Changing a minibinder's side chains against a Rothia lipoprotein

The target is an LppP/LprE family lipoprotein from Rothia, possibly a single domain of it.

Target sequence: MPENIPTKNPELNTYDPCAEFSWITMDLKNGTGSSPAHLLFFSHGEFIGVAEQKPFGKFVPHRLSPTSVEVRYVYPKADECNACATGQAISVYTFDPQTRQVSRTGELPPVN

The site spans strands carrying target I24, M26, H38, L40, F42 and F47, bordered by loops carrying Y15, L28, K29 and Q53. The binder is a helical protein of 76 residues.

Starting design: DAREFFRRLRKRFKNSSEDIRILFEALERQLERSGLSEERIETFLSSYEDEIDDSMSDEEIASVLLEILQELRSFR

Computed backbone of the complex, before any changes:
């Protein structure tokens, strides 16, 4: 059984209303541990968007700099159940203080 | 009415998780900073007031708040 990091973990949230760029992870459906979640971005306490419009089941953010975060998405490959997921996709989200936009580089889990 | 809508939610989220309170406070702040008149705020929120009731979980309500925040970014 693969090791999974919960996507809803308060110790992984970095919300700070004084920070140029911070985030929270939020399960916006039934509060089960397997529910998809969103990664919500903030700048100085202002909501500035979501990482992705589609919620994802498991992901682990890791701050790279004051304005960037690496997100490791975990997803089930073809023929895998959700509990046995081994797929990983790495994205980096970067906040541009001038435009106040967040851009993404890297990979996302396979979707439609 | 928008004032009663926010008063009820503020009371409800007083003891909720920090991340849900952060989302709610961001909505309040961004509406305040929007420059919208009270009338326009009422119009903007009118479609969402019926989507929230006391039987919903905090996560269900937070999902509606996220929709409101995303729509607010496009409303102006």
């Amino acid at each position: 059984m693969p090791e999974n990091i919960p996507t809803k973990n308060p110790e992984l949230n970095t919300y700070d209303p004084c920070a140029e760029f911070s985030w929270i992870t939020m399960d916006l459906k039934n509060g089960t541990g397997s529910s998809p979640a969103h990664l919500l971005f903030f700048s100085h306490g202002e909501f500035i968007g979501v990482a992705e419009q589609k919620p994802f089941g498991k992901f682990v953010p890791h701050r790279l700099s004051p304005t960037s975060v690496e997100v490791r998405y975990v997803y089930p490959k073809a023929d895998e159940c959700n509990a046995c997921a081994t797929g990983q996709a790495i994205s980096v989200y970067t906040f541009d203080p001038q435009t106040r936009q967040v851009s993404r580089t890297g990979e996302l889990p396979p979707v439609n | 009415d928008a004032r009663e809508f926010f008063r009820r939610l503020r009371k409800r989220f007083k003891n909720s998780s920090e991340d849900i309170r952060i989302l709610f406070e961001a909505l309040e702040r961004q509406l305040e900073r929007s420059g919208l008149s009270e009338e326009r705020i009422e119009t903007f929120l009118s479609s969402y007031e019926d989507e929230i009731d006391d039987s919903m979980s905090d996560e269900e309500i937070a999902s509606v708040l996220l929709e409101i925040l995303q729509e607010l970014r496009s409303f102006r």

Initially, binder helix 2 runs from target I24 and M26 across to F47, while helix 4 lies against target L28, H38, L40 and F47. All structures and binding effects described here are computed predictions, not measurements. Each step is compared with the baseline, the best design so far, and its substitutions are kept only if it improves on that design.

Step 1, L23Y+R29T+Q70D, is predicted to impair binding severely. Binder L23 packs on target M26, while binder R29 and Q70 hydrogen-bond to the target's G45 backbone and Q53. The variant cannot be placed reliably, so the cause is unclear.

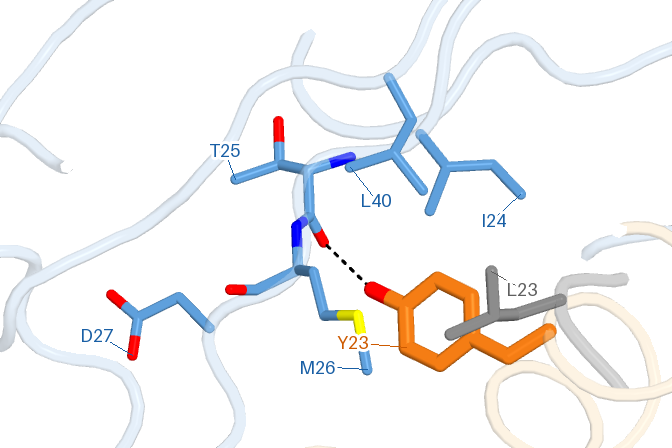
L23Y near target I24, M26 and L40, with the old side chain gray, the new one orange and target residues blue. Each close-up shows one of several predicted models, with close polar atoms joined by dashes; the text goes by what most predictions agree on, which may be fewer bonds.

With A26L+Q30K+E59M+A62V in step 2, predicted affinity is much lower. Binder A26 and A62 only graze the target, and Q30 hydrogen-bonds to the target's F47 backbone. Larger replacements for the alanines may crowd the interface, but no dependable pose confirms this.

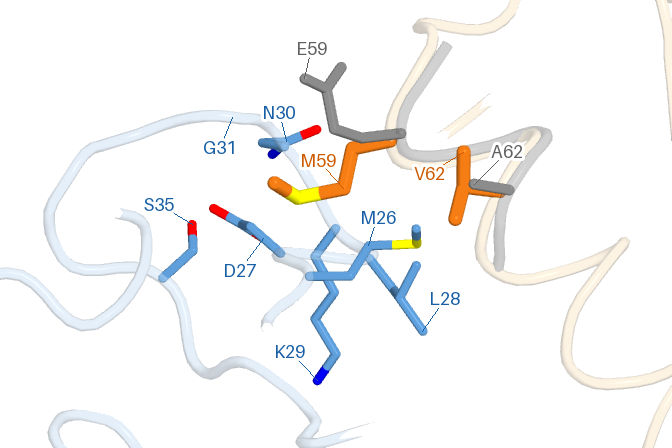
E59M and A62V, laid onto the earlier pose, near target M26, L28 and G31.

Step 3, A26V+Q30K+E59D+L66F, is also predicted to be very damaging. It enlarges binder L66, which nestles among target L28, H38, L40, F47 and V50, and again replaces Q30. The binding mode becomes uncertain, and no single substitution can be blamed.

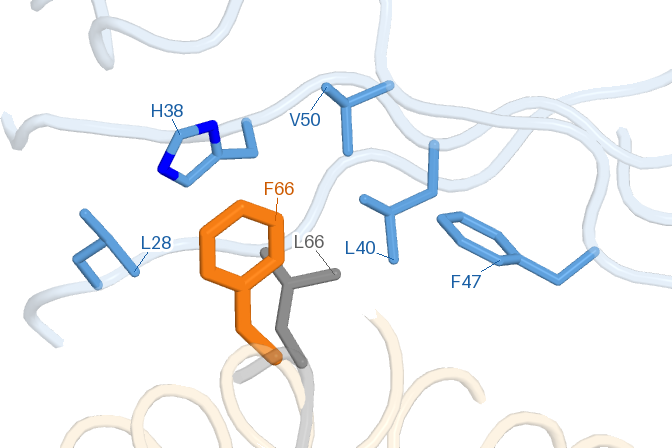
L66F among target H38, L40 and F47.

Step 4 makes S63E alone, and the modelled interface improves. The serine hydrogen-bonds to the target's L28 backbone. Glutamate still packs on L28 but hydrogen-bonds to target H38, plausibly thanks to its longer reach. Binder A62 also settles against target M26, although L66 loses some packing. S63E enters the baseline.

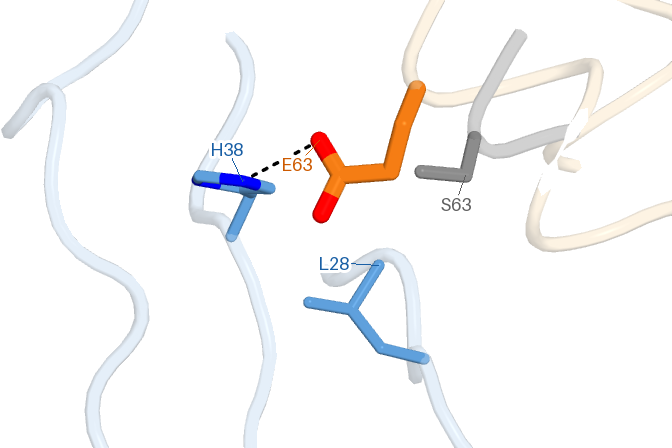
S63E beside target L28 and H38.

The step 5 variant, D19F+I20V+R29K, is predicted to bind far more weakly. Binder F19 adds target L12 to the aspartate's partners, I24 and M26, and the backbone hydrogen bond from position 29 moves from target G45 to H44. Binder L23 and A62 both leave target M26, which may outweigh the added packing.

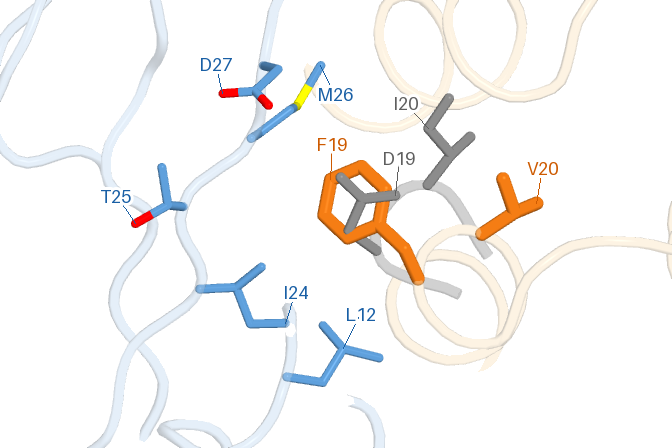
D19F and I20V near target L12, I24 and M26.

In step 6, D19S+E51R+L69F+Q70E, the modelled interface deteriorates sharply. Binder F69 adds target F42 to its packing on F47, but S19 loses target I24, and E70 gives up the bond to target Q53 and only brushes F47. These losses may be responsible. Position 51 has no stable target contact either way.

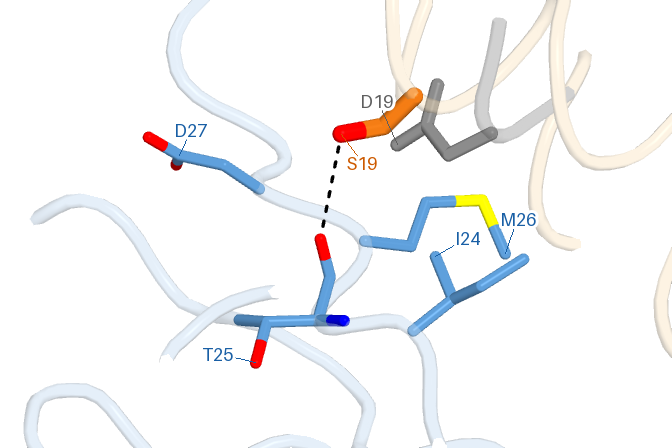
D19S near target I24 and M26.

Step 7 tests Q70N alone, and predicted affinity is lower. Glutamine packs on target F47 and hydrogen-bonds to Q53, whereas asparagine only skims F47 and V50. It offers the same amide on a chain one carbon shorter, so reach probably matters here.

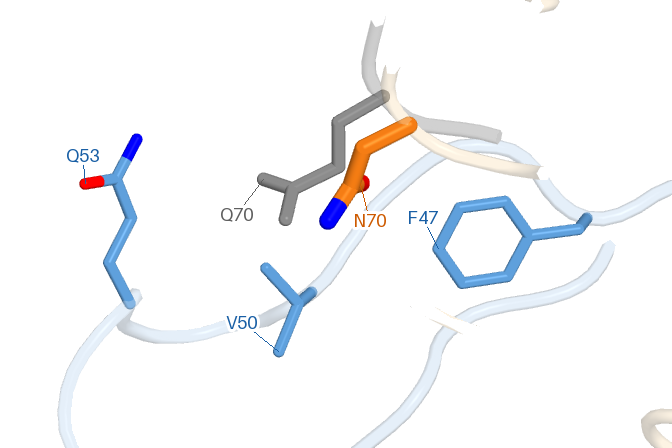
Q70N beside target F47, V50 and Q53.

A26S+E63R+L66Y, in step 8, is predicted to impair binding. Binder S26 gains hydrogen bonds to the target backbone at G45 and F47. However, R63 loses the glutamate's bond to target H38, and Y66 trades target H38 and L40 for L28 and V50. The poorer seating of helix 4 may cancel the gains.

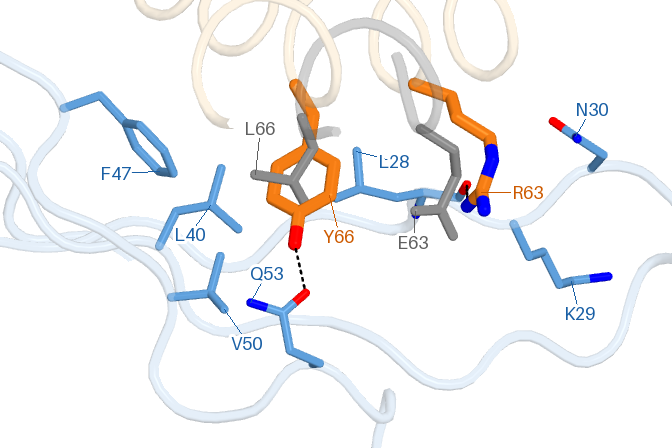
L66Y and E63R near target L28, L40, F47 and V50.

Step 9, E59H+L66F+R73W, is predicted to bind more weakly. Binder H59 moves from target L28 to neighboring residues, and F66 gains target M26 and V50 but leaves F47. W73 still packs on target F47 and I48, yet loses arginine's hydrogen bonds to the backbone there and at R100. Binder Q30 loses its backbone bond too, suggesting that bulk replaces these polar contacts poorly.

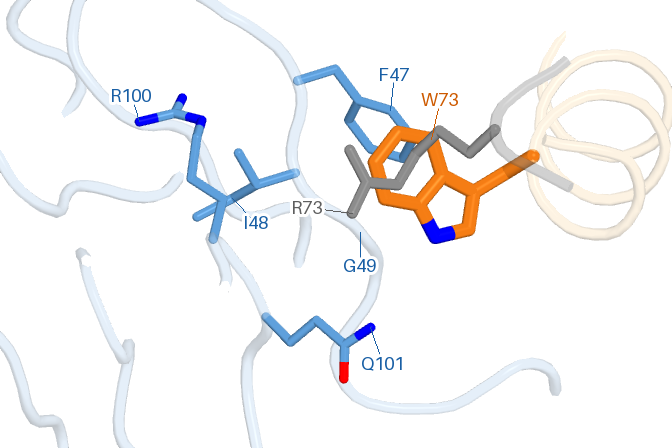
R73W beside target F47, I48 and R100.

Predicted affinity is far lower for step 10, E18W+L23W+A62V+R73N. It enlarges binder L23 and A62, both resting on target M26, and shortens R73. Crowding and lost reach are possible causes, but the modelled pose is too uncertain to say.

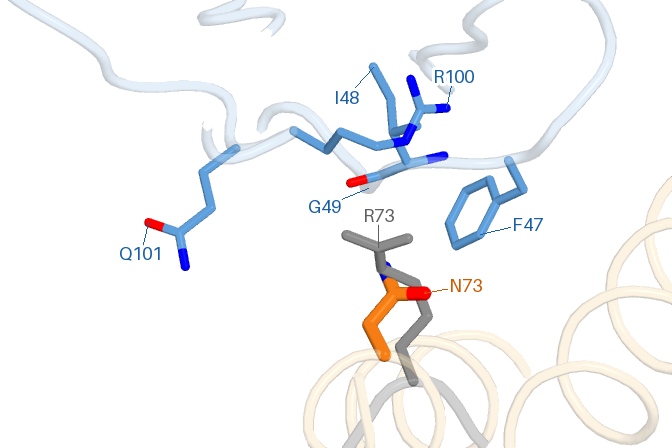
R73N near target F47, I48 and R100.

Step 11, R29I+Q30F+E59L+L66W, is predicted to be severely damaging. Hydrophobic residues replace binder R29 and Q30, both hydrogen-bonded to target backbone, and tryptophan takes the leucine's place against target H38, L40 and F47. No trustworthy complex emerges to separate the effects.

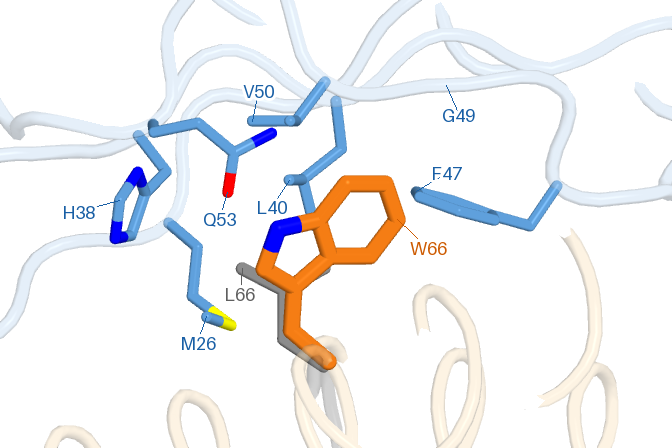
L66W, laid onto the earlier pose, among target H38, L40 and F47.

With E18R+I22M+L69Y+R73Y in step 12, the modelled interface deteriorates. Binder M22 keeps target Y15 and gains N13 but leaves I24 and F42, while Y69 picks up target F42. Y73 retains packing without arginine's backbone bonds, and binder R29 and E63 lose hydrogen bonds as well. Again, new packing seems not to cover the losses.

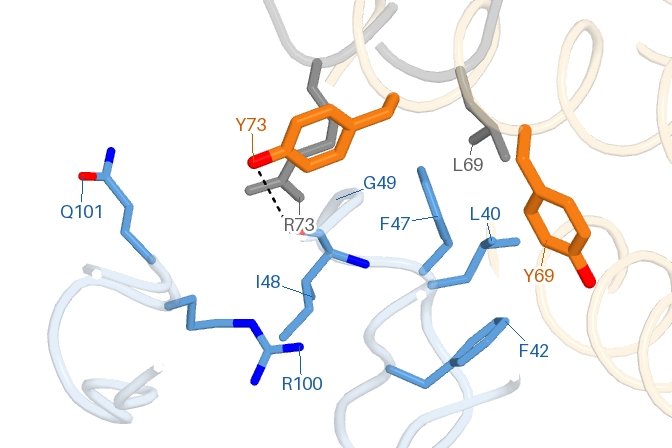
R73Y and L69Y near target F42, F47 and I48.

Step 13, S17D+D19E+L23I, is predicted to improve binding. Binder position 17, previously without a stable contact, forms a salt bridge with target K29. E19 keeps target I24 and exchanges M26 for a hydrogen bond to N13. Where leucine packs only on target M26, the β-branched I23 also meets I24 and L40. Any of these could contribute, and all three join the baseline.

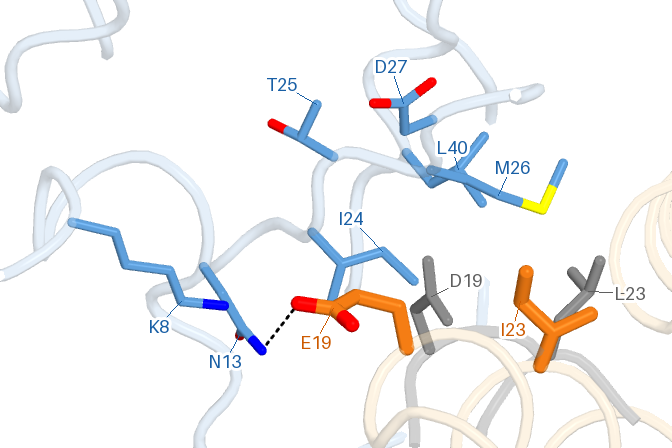
D19E and L23I near target N13, I24, M26 and L40.

For step 14, E18L+E63D+L66H, predicted affinity is much lower. It shortens the binder glutamate that reaches target H38 and puts a polar ring in the largely hydrophobic surroundings of L66. Either could be costly, though there is no reliable pose to inspect.

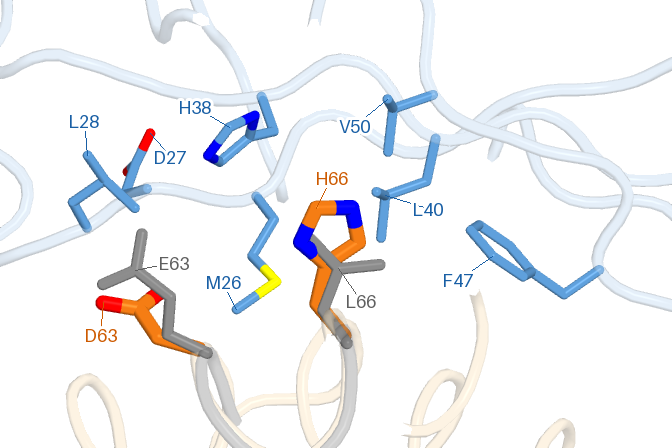
L66H and E63D near target L28, H38, L40 and F47.

Step 15, D17Q+E63N+Q70F, is predicted to impair binding greatly. Neutral Q17 loses the salt bridge to target K29, N63 loses the bond to target H38, and F70 leaves target F47 to lie against Q53. Binder L66 also parts from target H38 and F47, suggesting that helix 4 loosens.

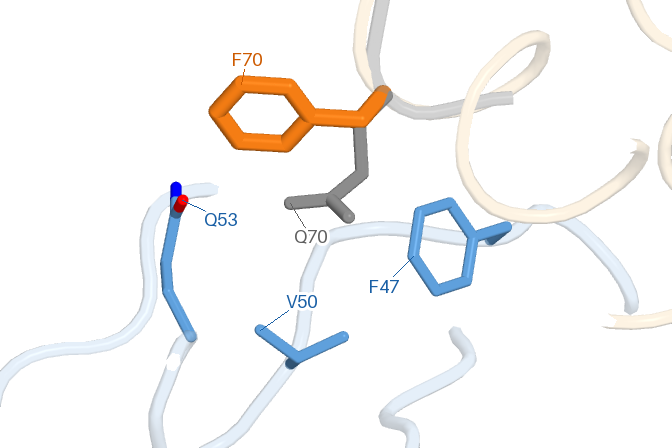
Q70F near target F47 and Q53.

The step 16 variant, E19S+I20Y+I22L+Q70E, is predicted to bind more tightly. Binder S19 exchanges the bond to target N13 for one to the T25 backbone, and position 20, previously uninvolved, hydrogen-bonds to the target's D27 backbone. L22 keeps target Y15 and I24 and gains N13, leaving F42 to binder A26. E70 loses target Q53 but packs on F47, and binder R29 and E63 lose their hydrogen bonds.

All four substitutions are carried forward. The new backbone bonds may explain the gain, though none is tested alone. S19 and E70 also appear in step 6 with different contacts, so their value probably depends on their neighbors.

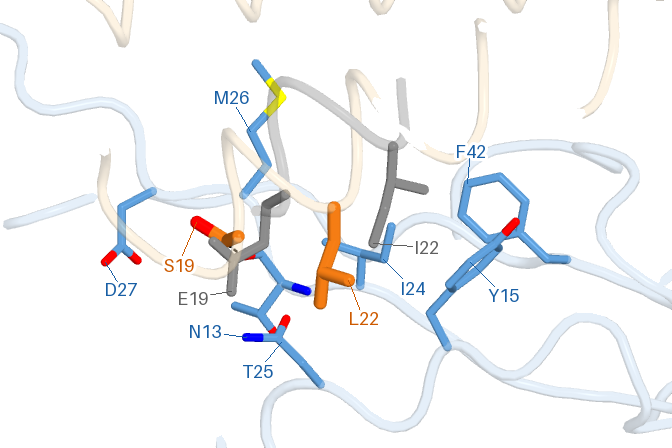
I22L and E19S near target N13, Y15, I24 and T25.

In step 17, A26V+Q30W+L66A+E70Y, the modelled interface deteriorates greatly, and the binder shifts position. Its V26 trades target Y15 for F47, W30 loses the bond to the target's F47 backbone, and Y70 moves to target E52 and Q53. A66 keeps only target H38, which probably leaves the center underpacked.

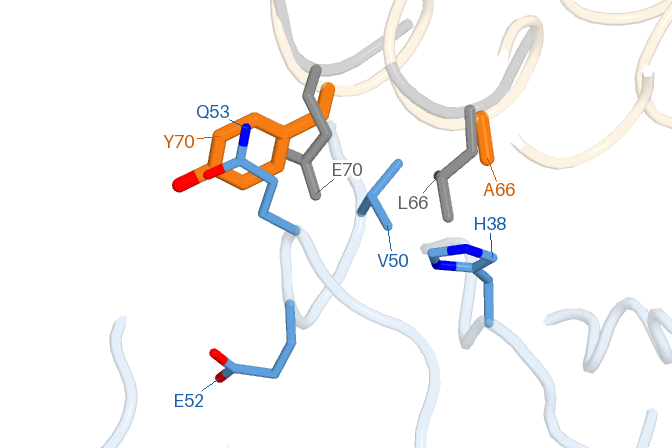
L66A and E70Y near target H38, E52 and Q53, with the old binder laid onto the new pose.

Step 18, F13L+R29N+L69F, is predicted to be damaging. Binder position 13 stays clear of the target, N29 swaps packing on target P17 for a bond to the G45 backbone, and F69 adds target F42. Meanwhile, binder I23 leaves target L40, E18 loses its bond to target N13, and binder R76 approaches the like-charged target R100. These indirect changes may account for the result.

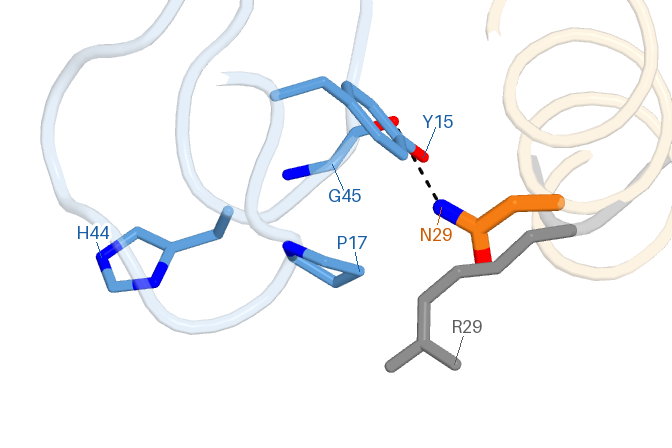
R29N near target P17 and G45.

The best design is that of step 16, with far higher predicted affinity than the start and a confidently modelled interface. It carries S17D+D19S+I20Y+I22L+L23I+S63E+Q70E.

Final design: DAREFFRRLRKRFKNSDESYRLIFEALERQLERSGLSEERIETFLSSYEDEIDDSMSDEEIAEVLLEILEELRSFR

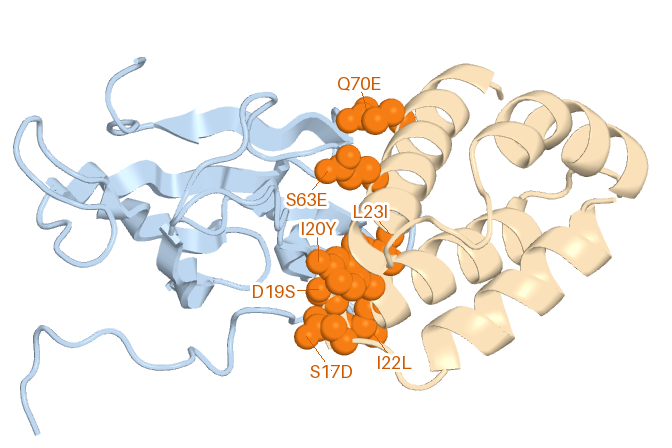
The final complex, with the target pale blue, the binder pale orange and side chains that differ from the start as orange spheres.

Against this target, the predictions favor medium-sized aliphatic side chains at the center: binder L22 and I23 over target Y15, I24, M26 and L40, and L66 against target M26, H38, L40, F47 and V50. Binder L69 covers target F47, and small alanines at 26 and 62 fit against target F42 and M26.

Around this core, they favor hydrogen bonds to the target backbone, from binder S19 to T25, Y20 to D27 and Q30 to F47. Long polar side chains suit the rim, with glutamate at 63 beside target L28, glutamine or glutamate at 70 reaching target F47, and arginine at 73 along target F47 to G49. Acidic D17 is retained, although its salt bridge is not among the final design's main contacts.

The predictions argue against shortening position 70 to asparagine. They also disfavor replacing Q30, L66 or R73, enlarging A26 or A62, and putting aromatics at 23 or 69, though these changes are only tested in combination with others.